Interviewer: The starting design is a 70-residue minibinder: MKKEIFKKLSEEQKELLAAIFIYKLEGTEYAKIIARYMSNDDYQKAIDYVFDNPELLEELKDDIIDFMNQ

Its target is a CRISPR-associated protein from Bacillota, or possibly one domain of it: MERCFLNHTNHPSDRWGKEQMRAASSYGVVEDLPFPAVLPGWTTEQVDALAAAYAARILDREPAAVLCQGESCYVFSLVTRLKAAGIPVLAACSERRVREREDEAGNIIRESQFCFVQFRGY

Predicted structure:
Amino acid sequence: MERCFLNHTNHPSDRWGKEQMRAASSYGVVEDLPFPAVLPGWTTEQVDALAAAYAARILDREPAAVLCQGESCYVFSLVTRLKAAGIPVLAACSERRVREREDEAGNIIRESQFCFVQFRGY
Amino acid sequence: MKKEIFKKLSEEQKELLAAIFIYKLEGTEYAKIIARYMSNDDYQKAIDYVFDNPELLEELKDDIIDFMNQ
Repeated sequence: MERCFLNHTNHPSDRWGKEQMRAASSYGVVEDLPFPAVLPGWTTEQVDALAAAYAARILDREPAAVLCQGESCYVFSLVTRLKAAGIPVLAACSERRVREREDEAGNIIRESQFCFVQFRGY
Repeated sequence: MKKEIFKKLSEEQKELLAAIFIYKLEGTEYAKIIARYMSNDDYQKAIDYVFDNPELLEELKDDIIDFMNQ
């Protein structure tokens, strides 16, 4: 079985920059497992049940690492379960960077964007 | 209880209901079967499986009612 880096976030891996893809690929083949909807009206027990179901699904895949970011209550429950099973769980750390460009009219445009820095363990 | 009502649920609601079934049936072969449907994103099939098995439906009926009244 080939090791995978499991992307469990709302950011599909085909939209990642080169640095993030390189970092994830050092763990294994990048695979997307889309982050589920966690609606604000759901109860603690319901969110925990959802996290338990995804934990079982992820454990069955035996990933080398899991990138997990999203709704806080679900993430806490899921990360707690995965760490207890010995699965490395990570968050993507980014920083805001400002760059300048000149538009076709000669104006200086200041833009900001979030740039990947590293994966950090939970 | 009629399973046709559950075809009108959103995919997110179906996923949650299937997760509740797995949670309540933890440790059984039934839970493994439902989990396999979940792994294929076949949430309606997970729900149909419970409805097609009268003993499961009886076991889970109060959980289903609670879910639907939420």

How does the binder sit?

Designer: The structures and binding effects here are all computed predictions, not laboratory measurements. The binder's second helix lays E12, E15, L16, A19, Y23 and K24 against a target helix and its preceding loop. Binder residues 38, 39 and 41 meet target R57, and the terminal Q70 reaches target Q46.

Interviewer: Take E12->L + E15->L + A19->F. Binder E12 rests on target A37 and W42, E15 and A19 touch target L50, and E15 hydrogen-bonds to target Y54. Does this hurt or help binding?

Designer: It is predicted to hurt badly, and no reliable pose emerges. Losing the hydrogen bond or crowding alanine's small space could be responsible.

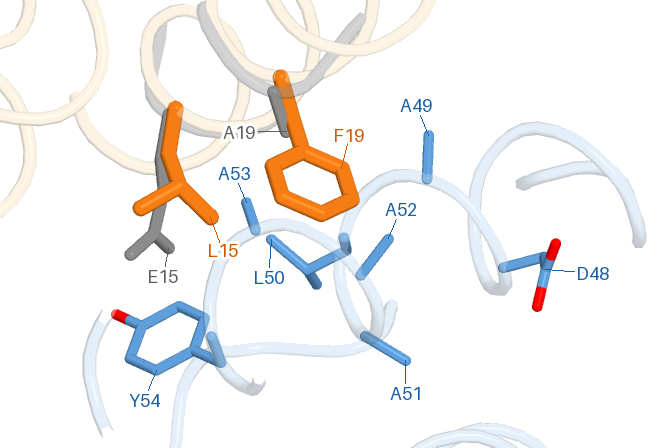
E15->L and A19->F are laid onto the earlier pose near target L50 and Y54, with old side chains gray, new ones orange and target residues blue. Throughout, dashed lines are the polar contacts of just the one model drawn; the text follows the consensus of the predictions, so the two can differ.

Interviewer: Binder D41 forms a salt bridge with target R57, while D66 has no steady contact. Does D41->E + D66->E make the binder less effective?

Designer: No, about equally effective in the prediction, so the start remains the incumbent. The longer E41 only grazes target R57, binder S39 loses its backbone hydrogen bond there, and E66 stays unengaged.

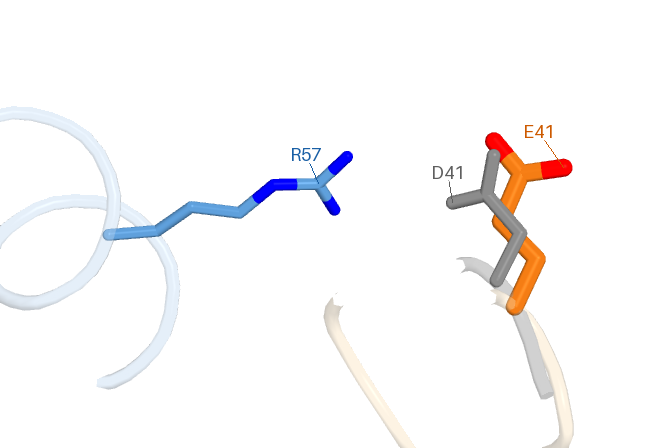
D41->E is shown beside target R57.

Interviewer: E12->Y + E15->L + K24->H changes the residues on target W42 and Y54, plus a lysine paired with target E45. Does the target get a stronger partner?

Designer: No, a far weaker one is predicted, without a dependable pose. Giving up both a hydrogen bond and a salt bridge is a plausible cause.

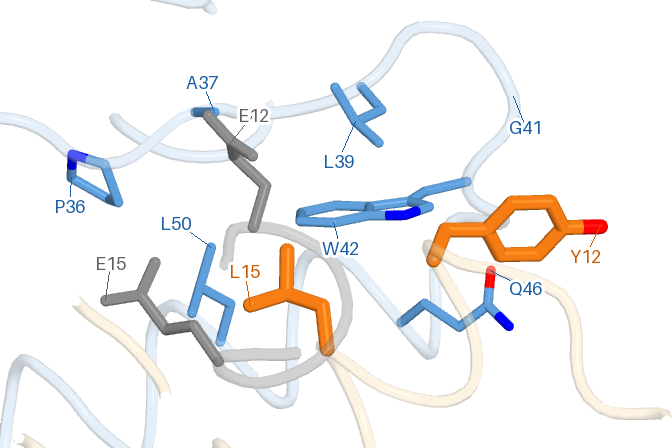
E15->L and E12->Y appear with target A37, W42 and L50.

Interviewer: Binder L16 lies against target W42 and Q46, and Q70 hydrogen-bonds to that Q46. Does L16->M + Q70->A improve or worsen binding?

Designer: It worsens predicted binding. M16 keeps the same neighbors, but A70 loses contact. Binder M38 gains target A53 while E12 leaves target A37. The missing glutamine bond may matter, though methionine's flexibility could too.

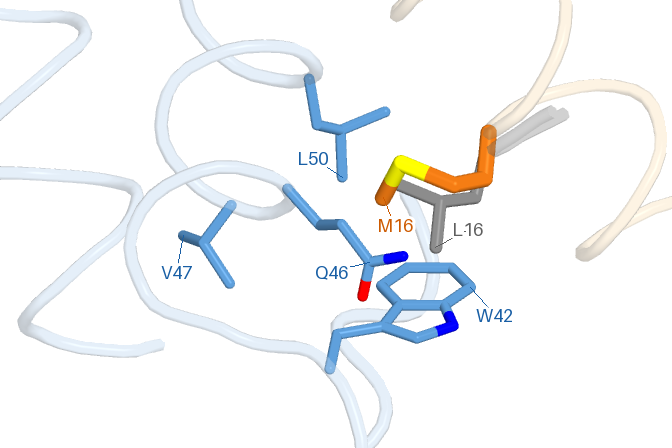
L16->M is shown among target W42, Q46 and L50.

Interviewer: E15->L + L16->D + F67->L alters the contacts with target Y54 and W42, and a phenylalanine that brushes target Q46. Does it hurt or help?

Designer: It hurts greatly in the model, leaving no trustworthy pose. Burying aspartate's charge against tryptophan is probably costly, on top of losing E15's hydrogen bond.

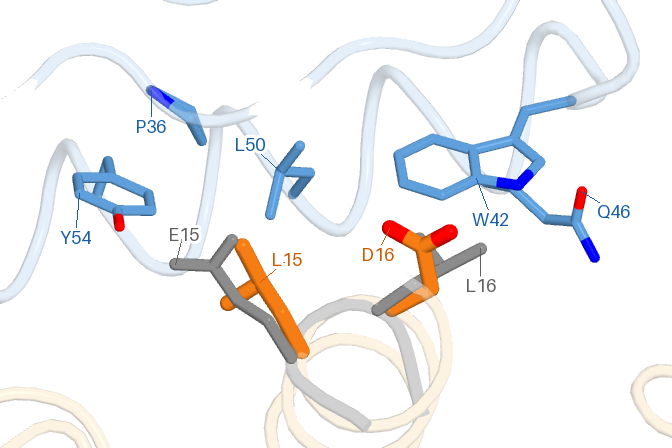
E15->L and L16->D are overlaid on the earlier pose near target W42, L50 and Y54.

Interviewer: Binder Q13 has no steady partner, while S39 and D41 both engage target R57. Is Q13->E + S39->N + D41->E less effective?

Designer: No, it is predicted to be more effective, and becomes the incumbent. N39 hydrogen-bonds to target R57 and D60 and touches target R61; E13 and E41 make no lasting contact. Binder E15 and E26 gain salt bridges to target R57 and R81, respectively, and I22 meets target A53, though E12 leaves target A37. Asparagine's amide can both donate and accept hydrogen bonds, which may suit this charged patch, but its effect is not isolated.

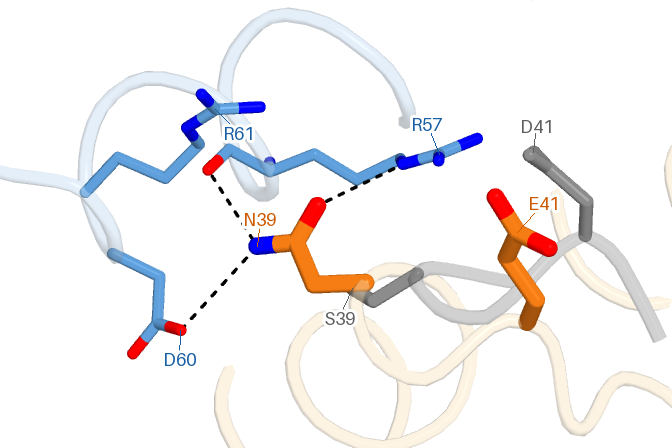
S39->N and D41->E appear beside target R57, D60 and R61.

Interviewer: Binder S10 makes no steady contact. Y23 lies across target E45, D48, A49 and A52, hydrogen-bonding to D48. Does S10->P + Y23->K make a stronger partner than the incumbent?

Designer: No, a much weaker one, by prediction. K23 pairs with target D48 and still touches both alanines, but sits near the positive target R81. Repulsion and the lost ring may outweigh the salt bridge. P10 stays unengaged, though it could affect the backbone.

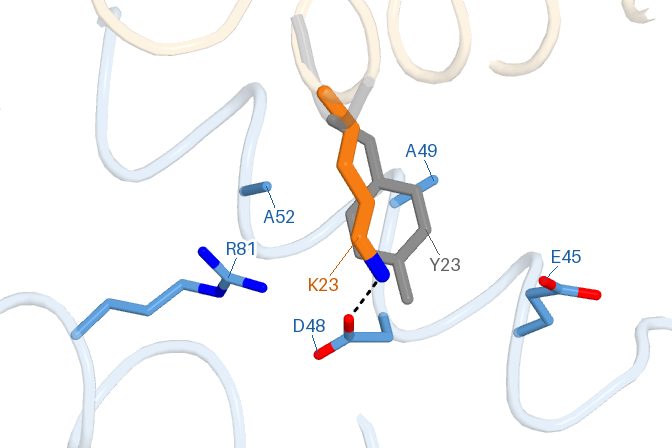
Y23->K is shown with target D48, A49, A52 and R81.

Interviewer: Binder E12 now lacks a steady contact, and M38 touches target A53 and R57. Does E12->Q + M38->F improve or worsen binding?

Designer: It improves modelled binding, and both substitutions carry forward. Q12 rests on target A37 and L39, and F38 on target A53 and Y54, although the recent gains at binder E15, I22 and E26 disappear. A neutral amide by the loop and a ring on the helix may each fit better.

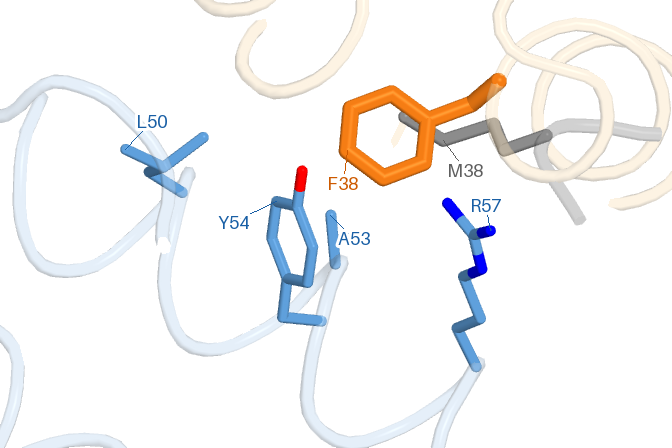
M38->F appears with target A53, Y54 and R57.

Interviewer: Binder E15 and F38 share target Y54, and E41 now pairs with target R57. Does E15->L + F38->W + E41->D hurt or help?

Designer: It is predicted to hurt severely. W38 and D41 keep their partners, but L15 holds only target L50. Binder Q12 also loses target A37, and Y23 loses target D48. Suspicion again falls on replacing E15, although tryptophan's bulk may contribute.

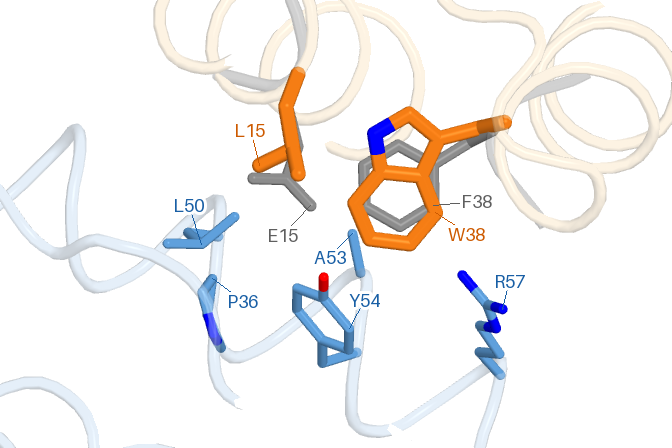
F38->W and E15->L are shown near target L50, A53 and Y54.

Interviewer: Binder N39 contacts target R57, and F67 skims target Q46. Does N39->R + F67->Y leave the binder less effective?

Designer: No, about equally effective as computed, so the incumbent stays. R39 lies along target R57 and forms a salt bridge with target D60, while Y67 remains marginal. One polar arrangement seems to replace another.

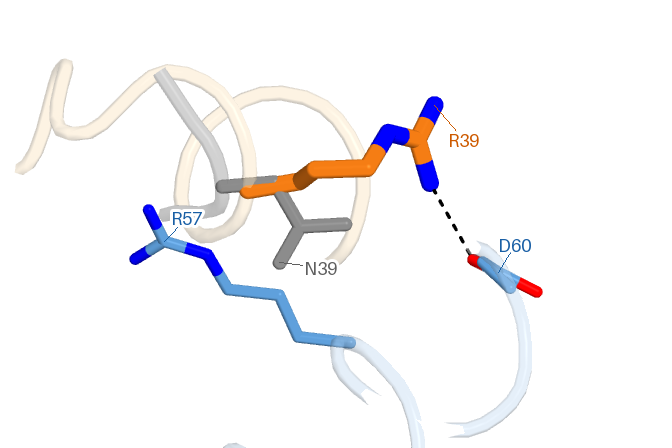
N39->R appears beside target R57 and D60.

Interviewer: Binder Q12 touches target A37 and L39, L16 meets target W42 and Q46, and E41 pairs with target R57. Is Q12->N + L16->Y + E41->D a stronger partner?

Designer: No, the prediction is far weaker. Yet N12 and Y16 both hydrogen-bond to target A37's backbone, D41 keeps the salt bridge, and new packing appears elsewhere. Binder Y23 loses its packing against target D48, but the contacts do not really explain the drop.

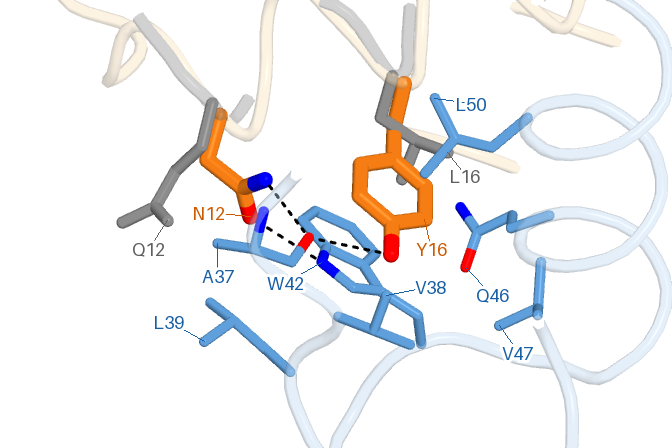
L16->Y and Q12->N are shown with target A37, W42 and Q46.

Interviewer: Neither binder E11 nor A35 has a steady contact. Does E11->P + A35->L improve or worsen binding?

Designer: Neither; it looks neutral in the model and is not kept. P11 stays unengaged, and L35 reaches target A56 while Y23 loses packing against target D48, perhaps an even trade.

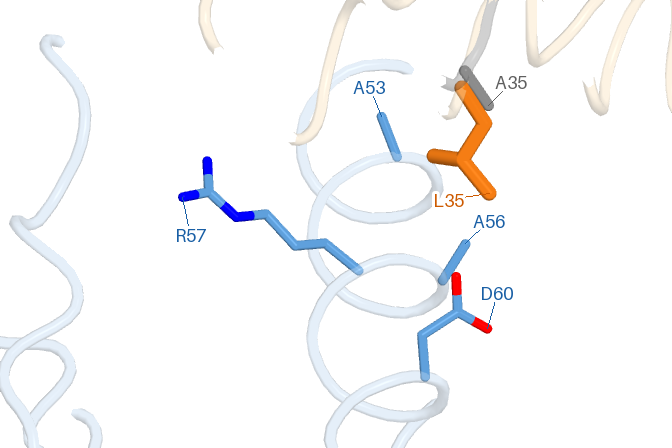
A35->L appears near target A53, A56 and R57.

Interviewer: Binder L16 sits against target W42 and Q46, A19 against target L50, and F67 at the margin. Does L16->F + A19->M + F67->I hurt or help?

Designer: It is expected to hurt sharply, and the mutant finds no convincing pose. Enlarging two central side chains may keep the helices from settling together.

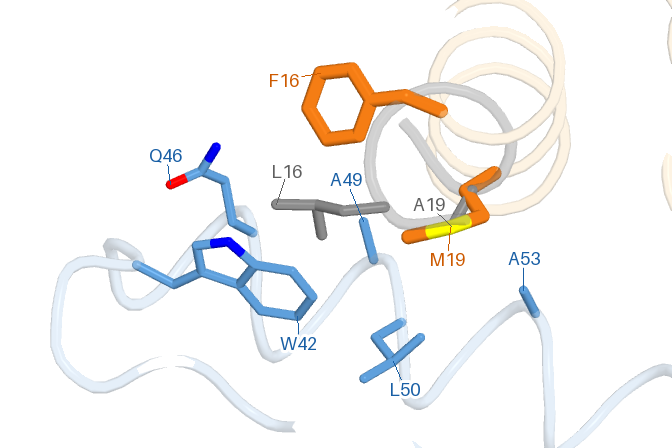
A19->M and L16->F are shown with target W42, A49 and L50.

Interviewer: Binder I20 grazes target Q46 and A49, F38 covers target A53 and Y54, and Q70 hydrogen-bonds to target G41 and Q46. Is I20->L + F38->N + Q70->K less effective?

Designer: Yes, far less effective by prediction. All three new side chains make only glancing contact. Losing the aromatic packing and terminal hydrogen bonds together is the likely reason.

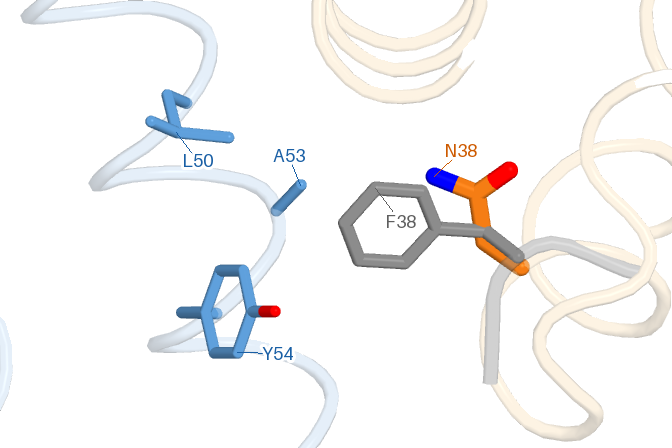
F38->N appears beside target L50, A53 and Y54.

Interviewer: E11->P + L16->I changes an unengaged glutamate and the leucine on target W42 and Q46. Does the target get a stronger partner?

Designer: Yes, a stronger one is predicted, and it becomes the incumbent. I16 keeps both contacts and adds target L50, while P11 has no steady partner. Proline was also in a neutral mutant, which hints that isoleucine's shape matters, without isolating it.

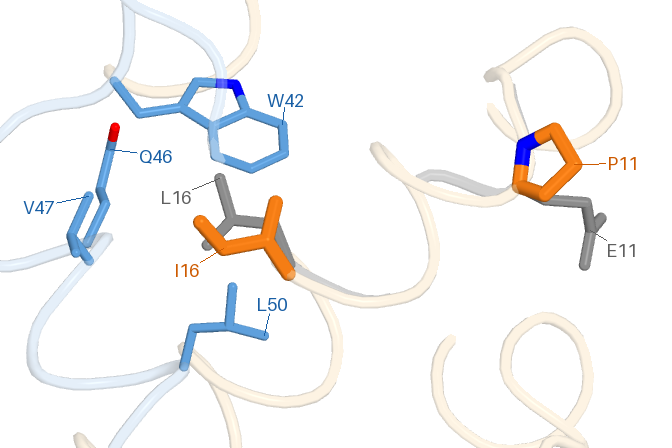
L16->I and E11->P are shown with target W42, Q46 and L50.

Interviewer: Binder E15 holds target L50 and Y54, I20 now touches target Q46, and F67 brushes target W42 and Q46. Does E15->M + I20->V + F67->A improve or worsen binding?

Designer: It worsens computed binding. M15 nestles against target P36, W42 and L50 but gives up Y54. V20 keeps its contact and A67 has none. Binder Q12 loses target A37, and E41 its salt bridge. Extra nonpolar packing seems not to replace the glutamate's hydrogen bond.

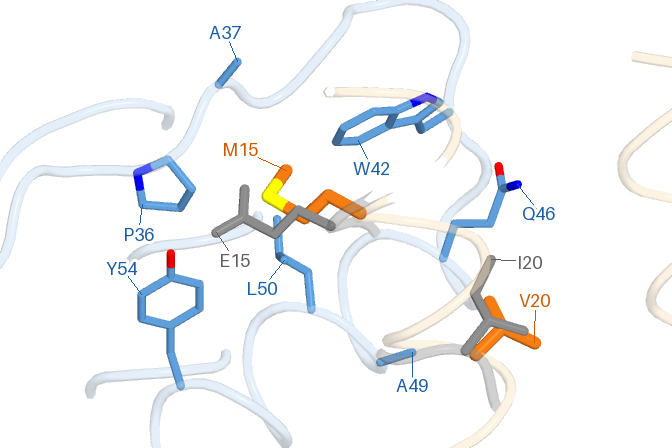
E15->M and I20->V appear among target W42, Q46, L50 and Y54.

Interviewer: Which design comes out best overall?

Designer: The one carrying E11->P + E12->Q + Q13->E + L16->I + M38->F + S39->N + D41->E. It has a confidently modelled interface and is predicted to bind far better than the start: MKKEIFKKLSPQEKEILAAIFIYKLEGTEYAKIIARYFNNEDYQKAIDYVFDNPELLEELKDDIIDFMNQ

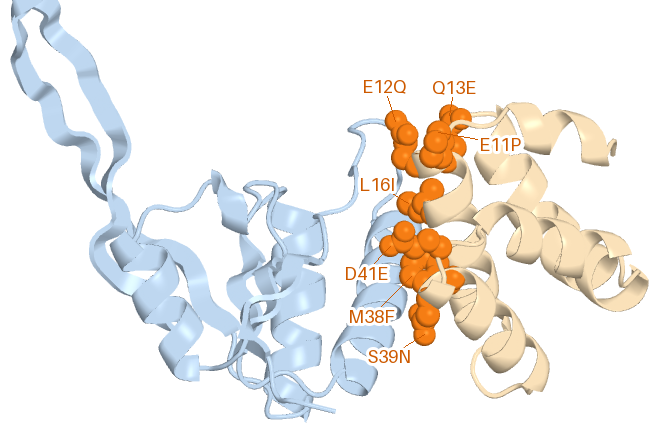
The final complex shows the target in pale blue and the binder in pale orange, with side chains that differ from the start as orange spheres.

Interviewer: What does this target want from a binder?

Designer: Substitutions come in groups here, so individual preferences are inferences. Along the binder's second helix, the predictions favor glutamine at 12 by target A37 and W42, glutamate at 15 bonding to target Y54, and isoleucine at 16 with a small alanine at 19 against target L50. They keep tyrosine at 23 on target D48 and lysine at 24 by target E45.

Around that core, they favor phenylalanine at 38 on target A53 and Y54, a polar residue such as asparagine or arginine at 39 near target R57 and D60, and glutamine at 70 for target Q46. Either acidic residue at 41 can pair with target R57.

They disfavor mutants with a nonpolar residue at 15, charge or an aromatic ring at 16, bulk at 19, lysine at 23 or a small polar residue at 38. Added contacts alone do not ensure better predicted binding.